Client: How does a small protein grip a site that mixes exposed hydrophobic side chains, a glycine-rich loop and several positively charged arginines? The target is invasion protein IalB from Jannaschia helgolandensis, and the binder is a 64-residue minibinder.

The target sequence is: MSVNGFRLFSLLMICAASIYWPQQSLAAVYEGWAVSCRNDACFAESTVLASDRTWLMTVRARATHPGAEVQVIVPAGVHIASGLFVGVPGGTVKQAQFVRCEARACEAQLKLSEAELLGWKRGRAAQVRYRPRVAVRPVAFELSLSGITAAIQDLEEKQ

The starting binder is: QNVVKYTKEEVREFAREDAELFSENSSDGEYKIKSIKFKGKKATIILEAVDDPDPYFKWELKLK

Here is the predicted structure of the unmutated complex.
Amino acid sequence: MSVNGFRLFSLLMICAASIYWPQQSLAAVYEGWAVSCRNDACFAESTVLASDRTWLMTVRARATHPGAEVQVIVPAGVHIASGLFVGVPGGTVKQAQFVRCEARACEAQLKLSEAELLGWKRGRAAQVRYRPRVAVRPVAFELSLSGITAAIQDLEEKQ
Amino acid sequence: QNVVKYTKEEVREFAREDAELFSENSSDGEYKIKSIKFKGKKATIILEAVDDPDPYFKWELKLK
Repeated sequence: MSVNGFRLFSLLMICAASIYWPQQSLAAVYEGWAVSCRNDACFAESTVLASDRTWLMTVRARATHPGAEVQVIVPAGVHIASGLFVGVPGGTVKQAQFVRCEARACEAQLKLSEAELLGWKRGRAAQVRYRPRVAVRPVAFELSLSGITAAIQDLEEKQ
Repeated sequence: QNVVKYTKEEVREFAREDAELFSENSSDGEYKIKSIKFKGKKATIILEAVDDPDPYFKWELKLK
């Protein structure tokens, strides 16, 4: 009778528990922006809540050399035909391009040229506008740009 | 890609609505319509802060 397999199972369970460290992807936080990486893809994220804590939008940015690509995520029900608009003071307001809607959220994409990204880096806030449902007034709110310069620099250093 | 197109009156209403919305929700205070210009198939709206012409926003909308 061999008892070696029995002890090996016990040691493996203890070692697995000991060495399986939760590798939480700790976000580096730059004021209103958090940088995190998954599977060697890094992005900067910012979330906007209304004053009553209703979720309004989450954005995820990545550097594309030149410029950036911004994923814009908003609550489901958004009136796609009315559009989603993002602008910084001193620039032209851009329309994000919706790419999919699911049960909880719709996703749009926004490409920033290098010059447009510089405008975001210099700005305090971007203005955002969309219609939450077909029969309601549009909402407008600010996306803070505080910390975005440091967040983008961190993204660029990780490439 | 479906590009939304506007009549001239819809552009004017868009501009009034946005001036109100941005004034309610911007940390820069009140915004006003500086100009609405129509040229060919393009409309251009400039919103400008009441107390300072900087910051401002420029909208480019397509006409029907």

Consultant: It has to cover the nonpolar surface while giving backbone groups and charges suitable partners. In the starting model, the binder's first helix faces the target's R129 and R137, while its third strand hydrogen-bonds to the target's backbone around G90 and V93. Both elements touch the target's F85. All structures and binding changes here are computer predictions, with no laboratory measurement behind them. Each design is compared with the incumbent, the best design so far.

Client: What comes of Y to F at position 6 with P to M at position 55? The binder's loop residue Y6 grazes the target's S82 and F85, and P55, in the third strand, grazes its P89.

Consultant: The pair is computed to be favorable and becomes the incumbent. M55 rests against the target's P89, while F6 has no lasting contact in this design. The flexible methionine may reach the proline ring more easily, though neither mutation is tested alone.

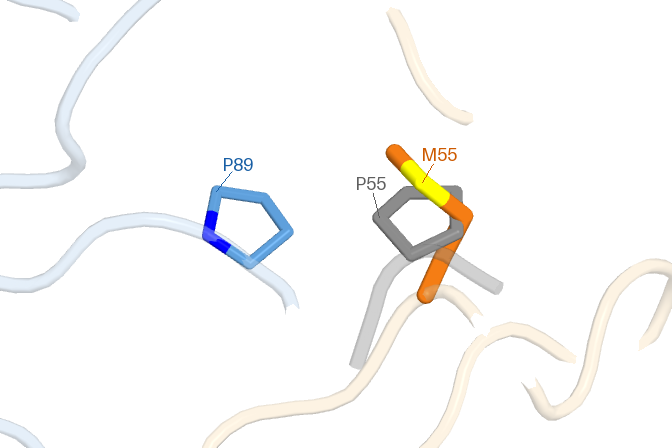
P to M at position 55 beside the target's P89, with the old side chain gray, the new one orange and target residues blue. In every panel, a dashed line is a polar contact in that particular model; a bond that most other predictions lack is treated as absent in the text.

Client: What about F to T at position 14 with Y to W at position 31? In the helix, F14 lies against the target's F85 and R129, while Y31, in the first strand, has no stable target contact.

Consultant: This is computed to be strongly unfavorable, and the binder can no longer be placed reliably. Small, polar threonine may leave the target's F85 poorly covered, but the tryptophan could also disturb the binder's fold.

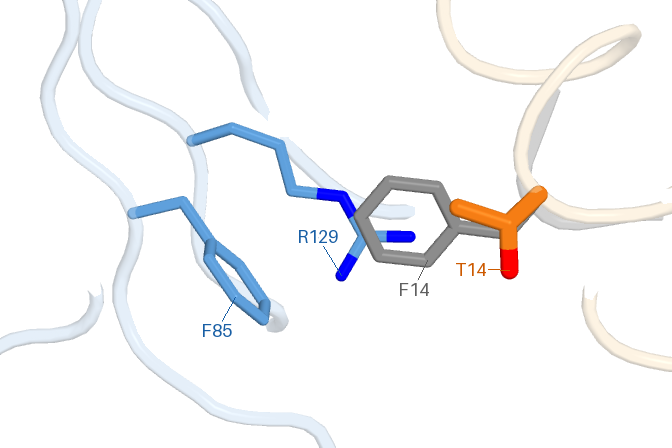
F to T at position 14, with the target's F85 and R129.

Client: And E to L at position 24 with E to Q at position 60? The helix's E24 forms a salt bridge with the target's R137, and the third strand's E60 touches its T92.

Consultant: The design is computed to be neutral, so the incumbent stays. L24 loses steady contact and Q60 only brushes T92, while the binder's S27 gains a hydrogen bond to the target's R124 and its Y56 meets the target's G91. These gains may offset the losses, or the two charges may matter little.

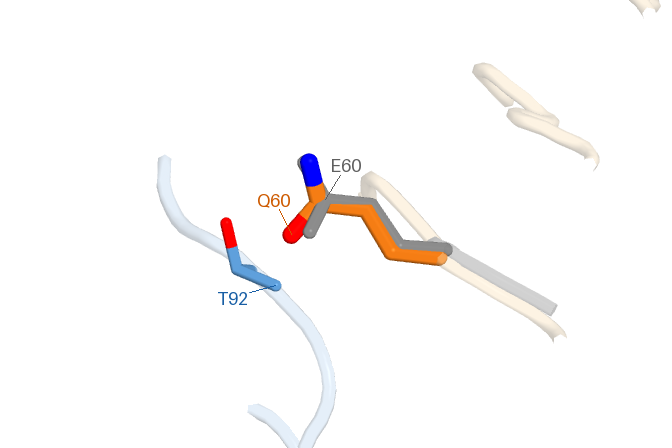
E to Q at position 60, with the target's T92.

Client: Suppose the helix takes F to W at position 14 and N to W at position 25. F14 contacts the target's F85 and R129, and N25 sits against its A140.

Consultant: That combination is computed to be strongly unfavorable and yields no dependable binding arrangement. The bulky indole rings may keep the helix from seating, but either mutation could be responsible.

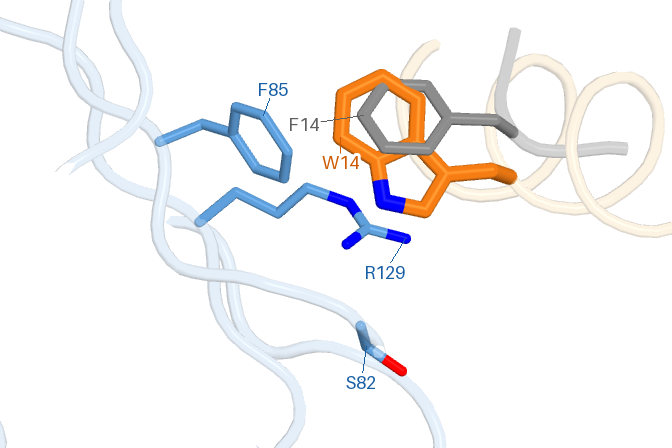
F to W at position 14, with the target's S82, F85 and R129.

Client: How does F to L at position 22 fare? This helix residue lies on the target's Q127 and A140.

Consultant: It is computed to be neutral and is not kept. L22 retains Q127 but loses A140. The binder's L21 now leans on the target's R129, while its D18 and V4 lose their packing against R129 and A81 respectively. Some repacking seems to accommodate the smaller side chain.

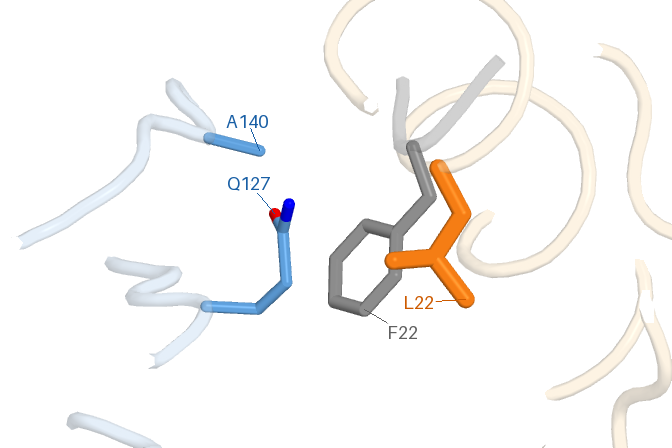
F to L at position 22, with the target's Q127 and A140.

Client: What of Y to I at position 56? In the third strand, Y56 rests on the target's G90 and hydrogen-bonds to its backbone, partly through its own main chain.

Consultant: The mutation is computed to be unfavorable, and the binder's placement becomes uncertain. A flat ring can lie closely over glycine, which branched isoleucine probably does less well.

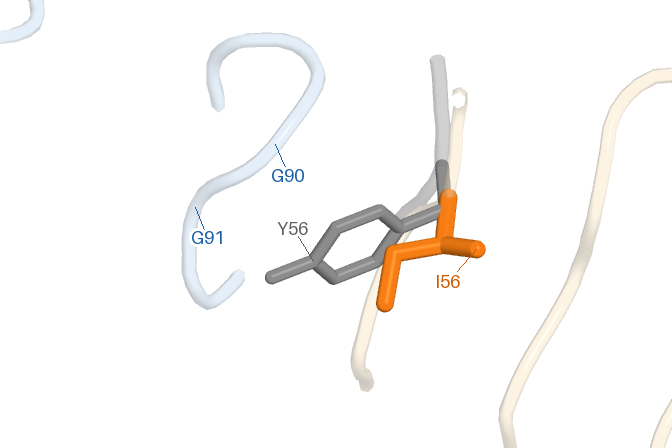
Y to I at position 56, with the target's G90 and G91.

Client: Take V to A at position 4, a loop residue that touches the target's A81.

Consultant: This is computed to be favorable, and A4 joins the incumbent. It lightly brushes the target's A81, S82, G83 and Q95. Elsewhere, the binder's S27 hydrogen-bonds to the target's R124, and its Y56 reaches the target's G91. Those same gains appear in an earlier neutral design, so an easier fit for the smaller side chain may be the better explanation.

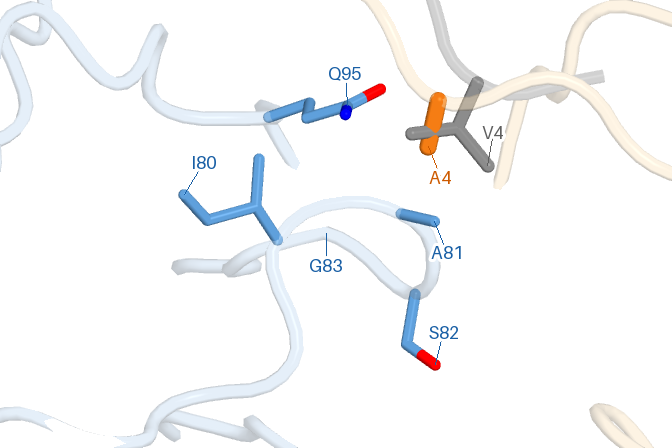
V to A at position 4, with the target's I80, A81, S82, G83 and Q95.

Client: What happens with W to F at position 59? This third-strand residue covers the target's F85 and V93.

Consultant: It is computed to be strongly favorable and is carried forward. F59 keeps the same partners, and the binder's A4 gains a backbone hydrogen bond to the target's Q95. The smaller ring probably fits this hydrophobic patch better and lets neighboring parts of the binder settle.

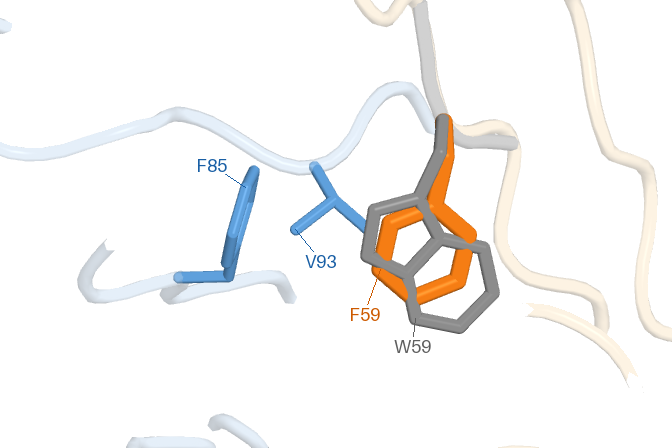
W to F at position 59, with the target's F85 and V93.

Client: And K to V at position 58? In the same strand, K58 pairs its backbone with that of the target's G91 and V93.

Consultant: The computed effect is neutral, so K58 stays. V58 preserves the hydrogen bonds and adds packing against G91. Since the main chain does the pairing, the side chain's identity may be secondary.

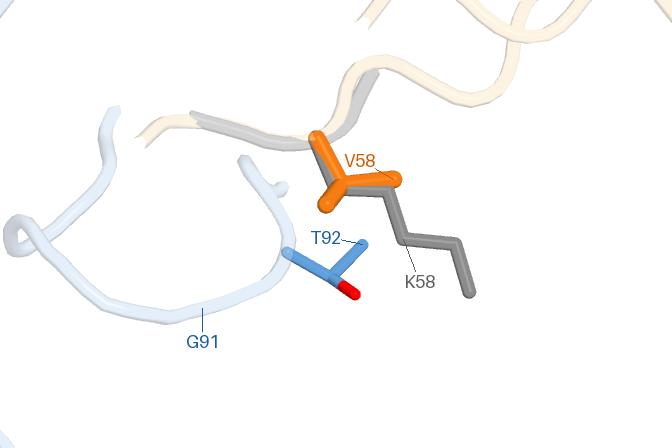
K to V at position 58, with the target's G91 and T92.

Client: What does Y to F at position 56 do? Y56 now lies over the target's G90 and G91 and hydrogen-bonds to G90.

Consultant: It is computed to be neutral, and Y56 remains. F56 keeps the packing and main-chain pairing but loses the other hydrogen bond to G90. Alongside the isoleucine result, this suggests that the ring matters more than its hydroxyl.

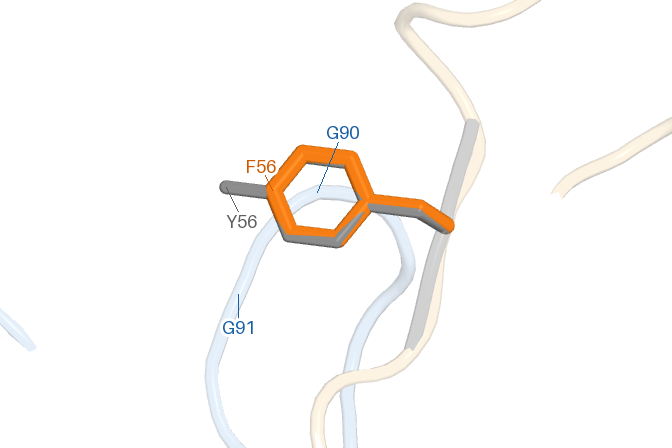
Y to F at position 56, with the target's G90 and G91.

Client: Consider E to D at position 17 with E to Q at position 60. The helix's E17 makes salt bridges to the target's R129 and R131 and touches its P138, while E60 touches its T92.

Consultant: Together they are computed to be neutral and are not adopted. The shorter D17 loses the salt bridges and only grazes P138, while Q60 keeps T92. Those ion pairs may contribute little because water competes for their charges.

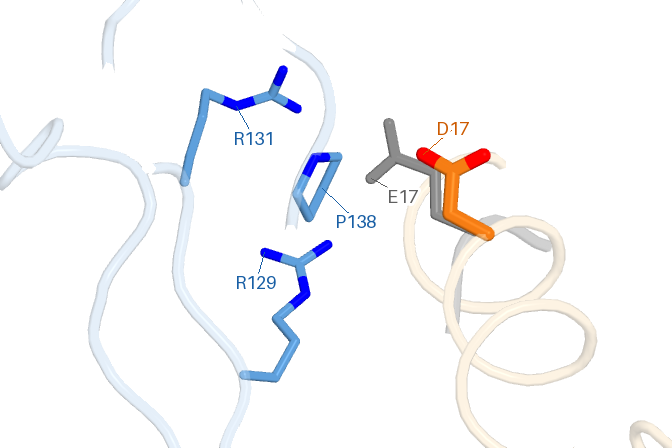
E to D at position 17, with the target's R129, R131 and P138.

Client: How about V to I at position 3 with D to I at position 18? The loop's V3 skims the target's Q95 and Q97, and the helix's D18 lies against its R129 in a salt bridge.

Consultant: This design is computed to be neutral, leaving the incumbent in place. I3 contacts Q95 and Q97 more fully, and I18 touches R129 without the salt bridge. The binder's F22 loses contact with that arginine. A gain at one position could be masking a loss at the other.

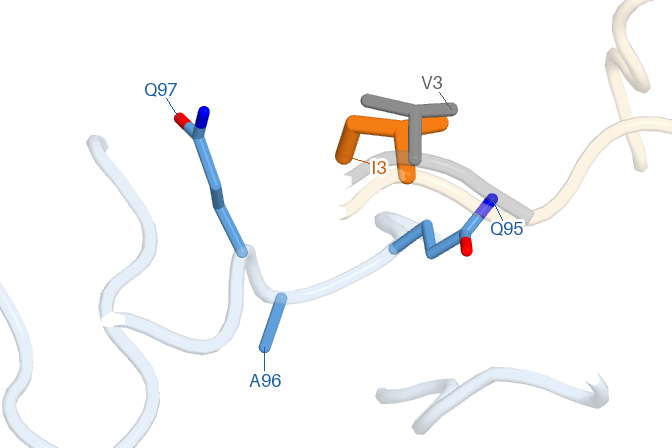
V to I at position 3, with the target's Q95, A96 and Q97.

Client: And D to E at position 18 alone, starting from that same packing and salt bridge with the target's R129?

Consultant: It is computed to be strongly unfavorable. E18 keeps both interactions, but the binder's F22 loses the target's R129 and A140, and its N25 loses a backbone hydrogen bond to the target's Q127. Fitting a longer acid against the arginine may displace the helix, which the more compact isoleucine might largely avoid.

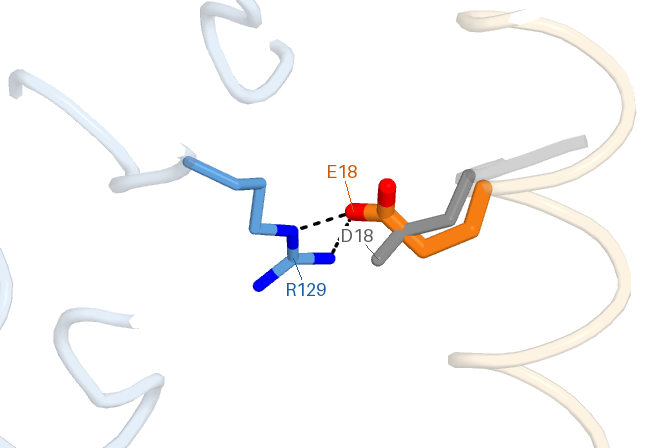
D to E at position 18, with the target's R129.

Client: What follows from Y to F at position 31? In the incumbent, this first-strand residue just reaches the target's P89.

Consultant: Removing the hydroxyl is computed to be unfavorable. F31 has no persistent target contact, and the binder's Y56 loses its packing against the target's G91. The hydroxyl may help position the binder beside this loop, although the evidence is indirect.

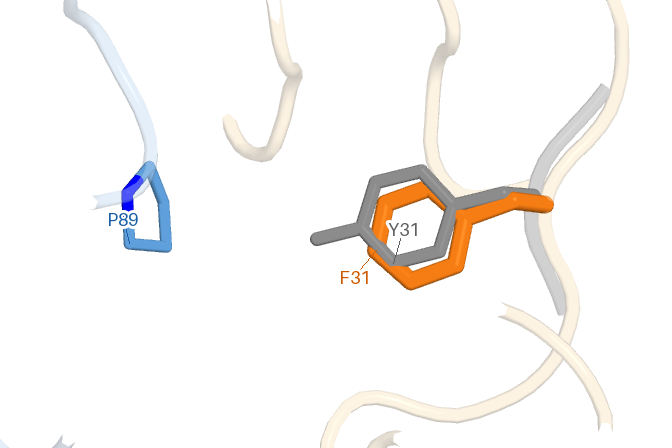
Y to F at position 31, with the target's P89.

Client: What about F to M at position 14 with D to K at position 54? F14 sits against the target's F85 and R129, and the loop residue D54 grazes its G90.

Consultant: The pair is computed to be favorable and becomes the incumbent. M14 and K54 keep their predecessors' partners, so the contacts do not explain the gain. Methionine may mold better to the surface, or the charge reversal may help.

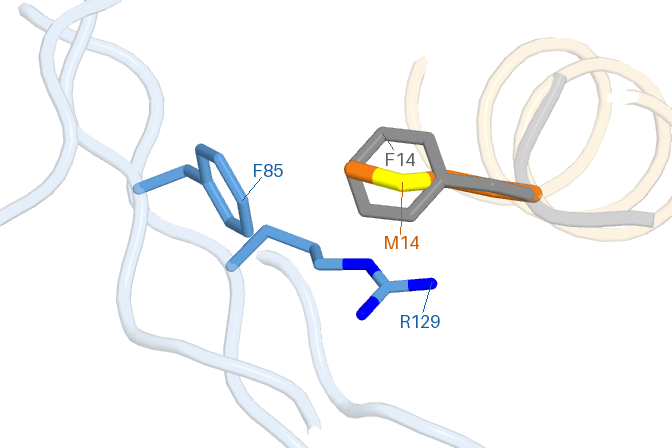
F to M at position 14, with the target's F85 and R129.

Client: Suppose V to E at position 3 accompanies F to L at position 22. V3 now rests on the target's Q95 and Q97, and F22 on its Q127, R129 and A140.

Consultant: This is computed to be strongly unfavorable. E3 has no steady partner, and L22 keeps only Q127. The binder's L21 gains the target's A140, but its A4 loses the hydrogen bond to Q95, its F6 loses a contact with F85, and its M14 loses R129. Since leucine alone is neutral in an earlier design, the new charge may be dislodging the loop, though F22 could matter more in this incumbent.

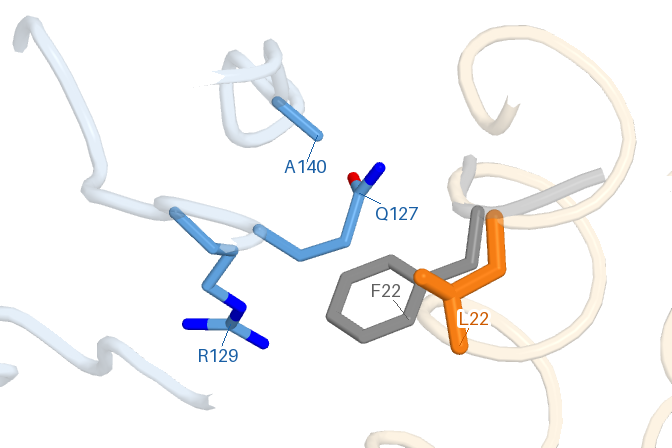
F to L at position 22, with the target's Q127, R129 and A140.

Client: How does E to V at position 20 do? This helix residue forms a salt bridge with the target's R137.

Consultant: It is computed to be neutral, so E20 stays. V20 has no lasting target contact, and the binder's L21 and E24 also let go of R137. That arginine therefore looks peripheral to predicted binding.

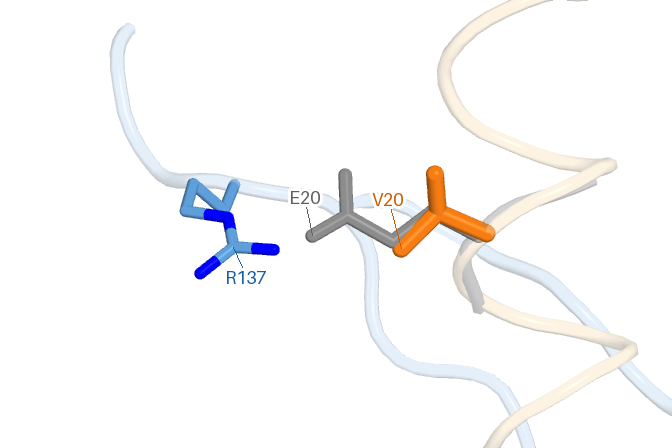
E to V at position 20, with the target's R137.

Client: And M to Q at position 14 with F to P at position 22? In the helix, M14 touches the target's F85 and R129, and F22 its Q127, R129 and A140.

Consultant: The design is computed to be strongly unfavorable, with no trustworthy placement of the binder. Proline may break the helix, and glutamine puts a polar amide where the target's F85 probably prefers a nonpolar partner. Their effects cannot be separated.

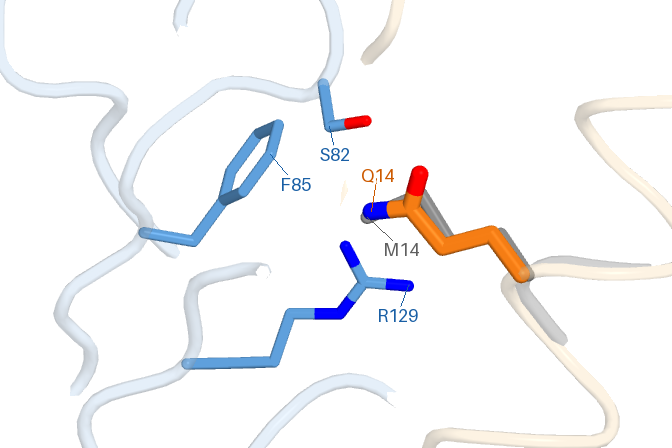
M to Q at position 14, laid onto the earlier design's pose, with the target's S82, F85 and R129.

Client: Which design is best overall, and what does this target want from a binder?

Consultant: The best carries V to A at position 4, Y to F at 6, F to M at 14, D to K at 54, P to M at 55 and W to F at 59. It is computed to be strongly favorable relative to the start, and its interface is predicted with confidence.

Its sequence is: QNVAKFTKEEVREMAREDAELFSENSSDGEYKIKSIKFKGKKATIILEAVDDPKMYFKFELKLK

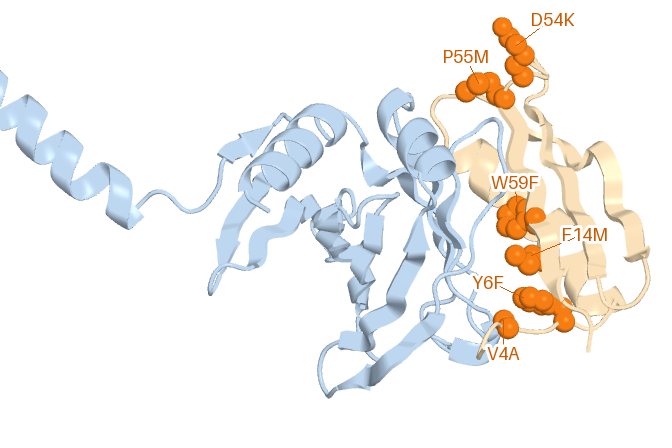
The whole final complex, with the target pale blue, the binder pale orange and side chains that differ from the start as orange spheres.

Consultant: The predictions favor moderately sized hydrophobic side chains around the target's F85, most clearly phenylalanine over tryptophan at binder position 59. Methionines at 14 and 55 also fit, though each arrives with another mutation. Along the target's glycine-rich loop, they favor backbone pairing through binder positions 56 and 58, an aromatic ring at 56 and tyrosine at 31. The binder's F57 lies across that loop too, but is untested.

Elsewhere on the binder, they favor a small residue at 4, the short aspartate at 18 and probably nonpolar residues at 3 and 22. The acids at 17, 20, 24 and 60 appear replaceable.

They argue against glutamate at 18, isoleucine at 56 and phenylalanine at 31. Paired mutations also cast doubt on polar or very bulky residues at 14, glutamate at 3, proline at 22 and tryptophan at 25 or 31. Despite the target's arginines, predicted binding seems to depend more on side-chain fit than on keeping every salt bridge.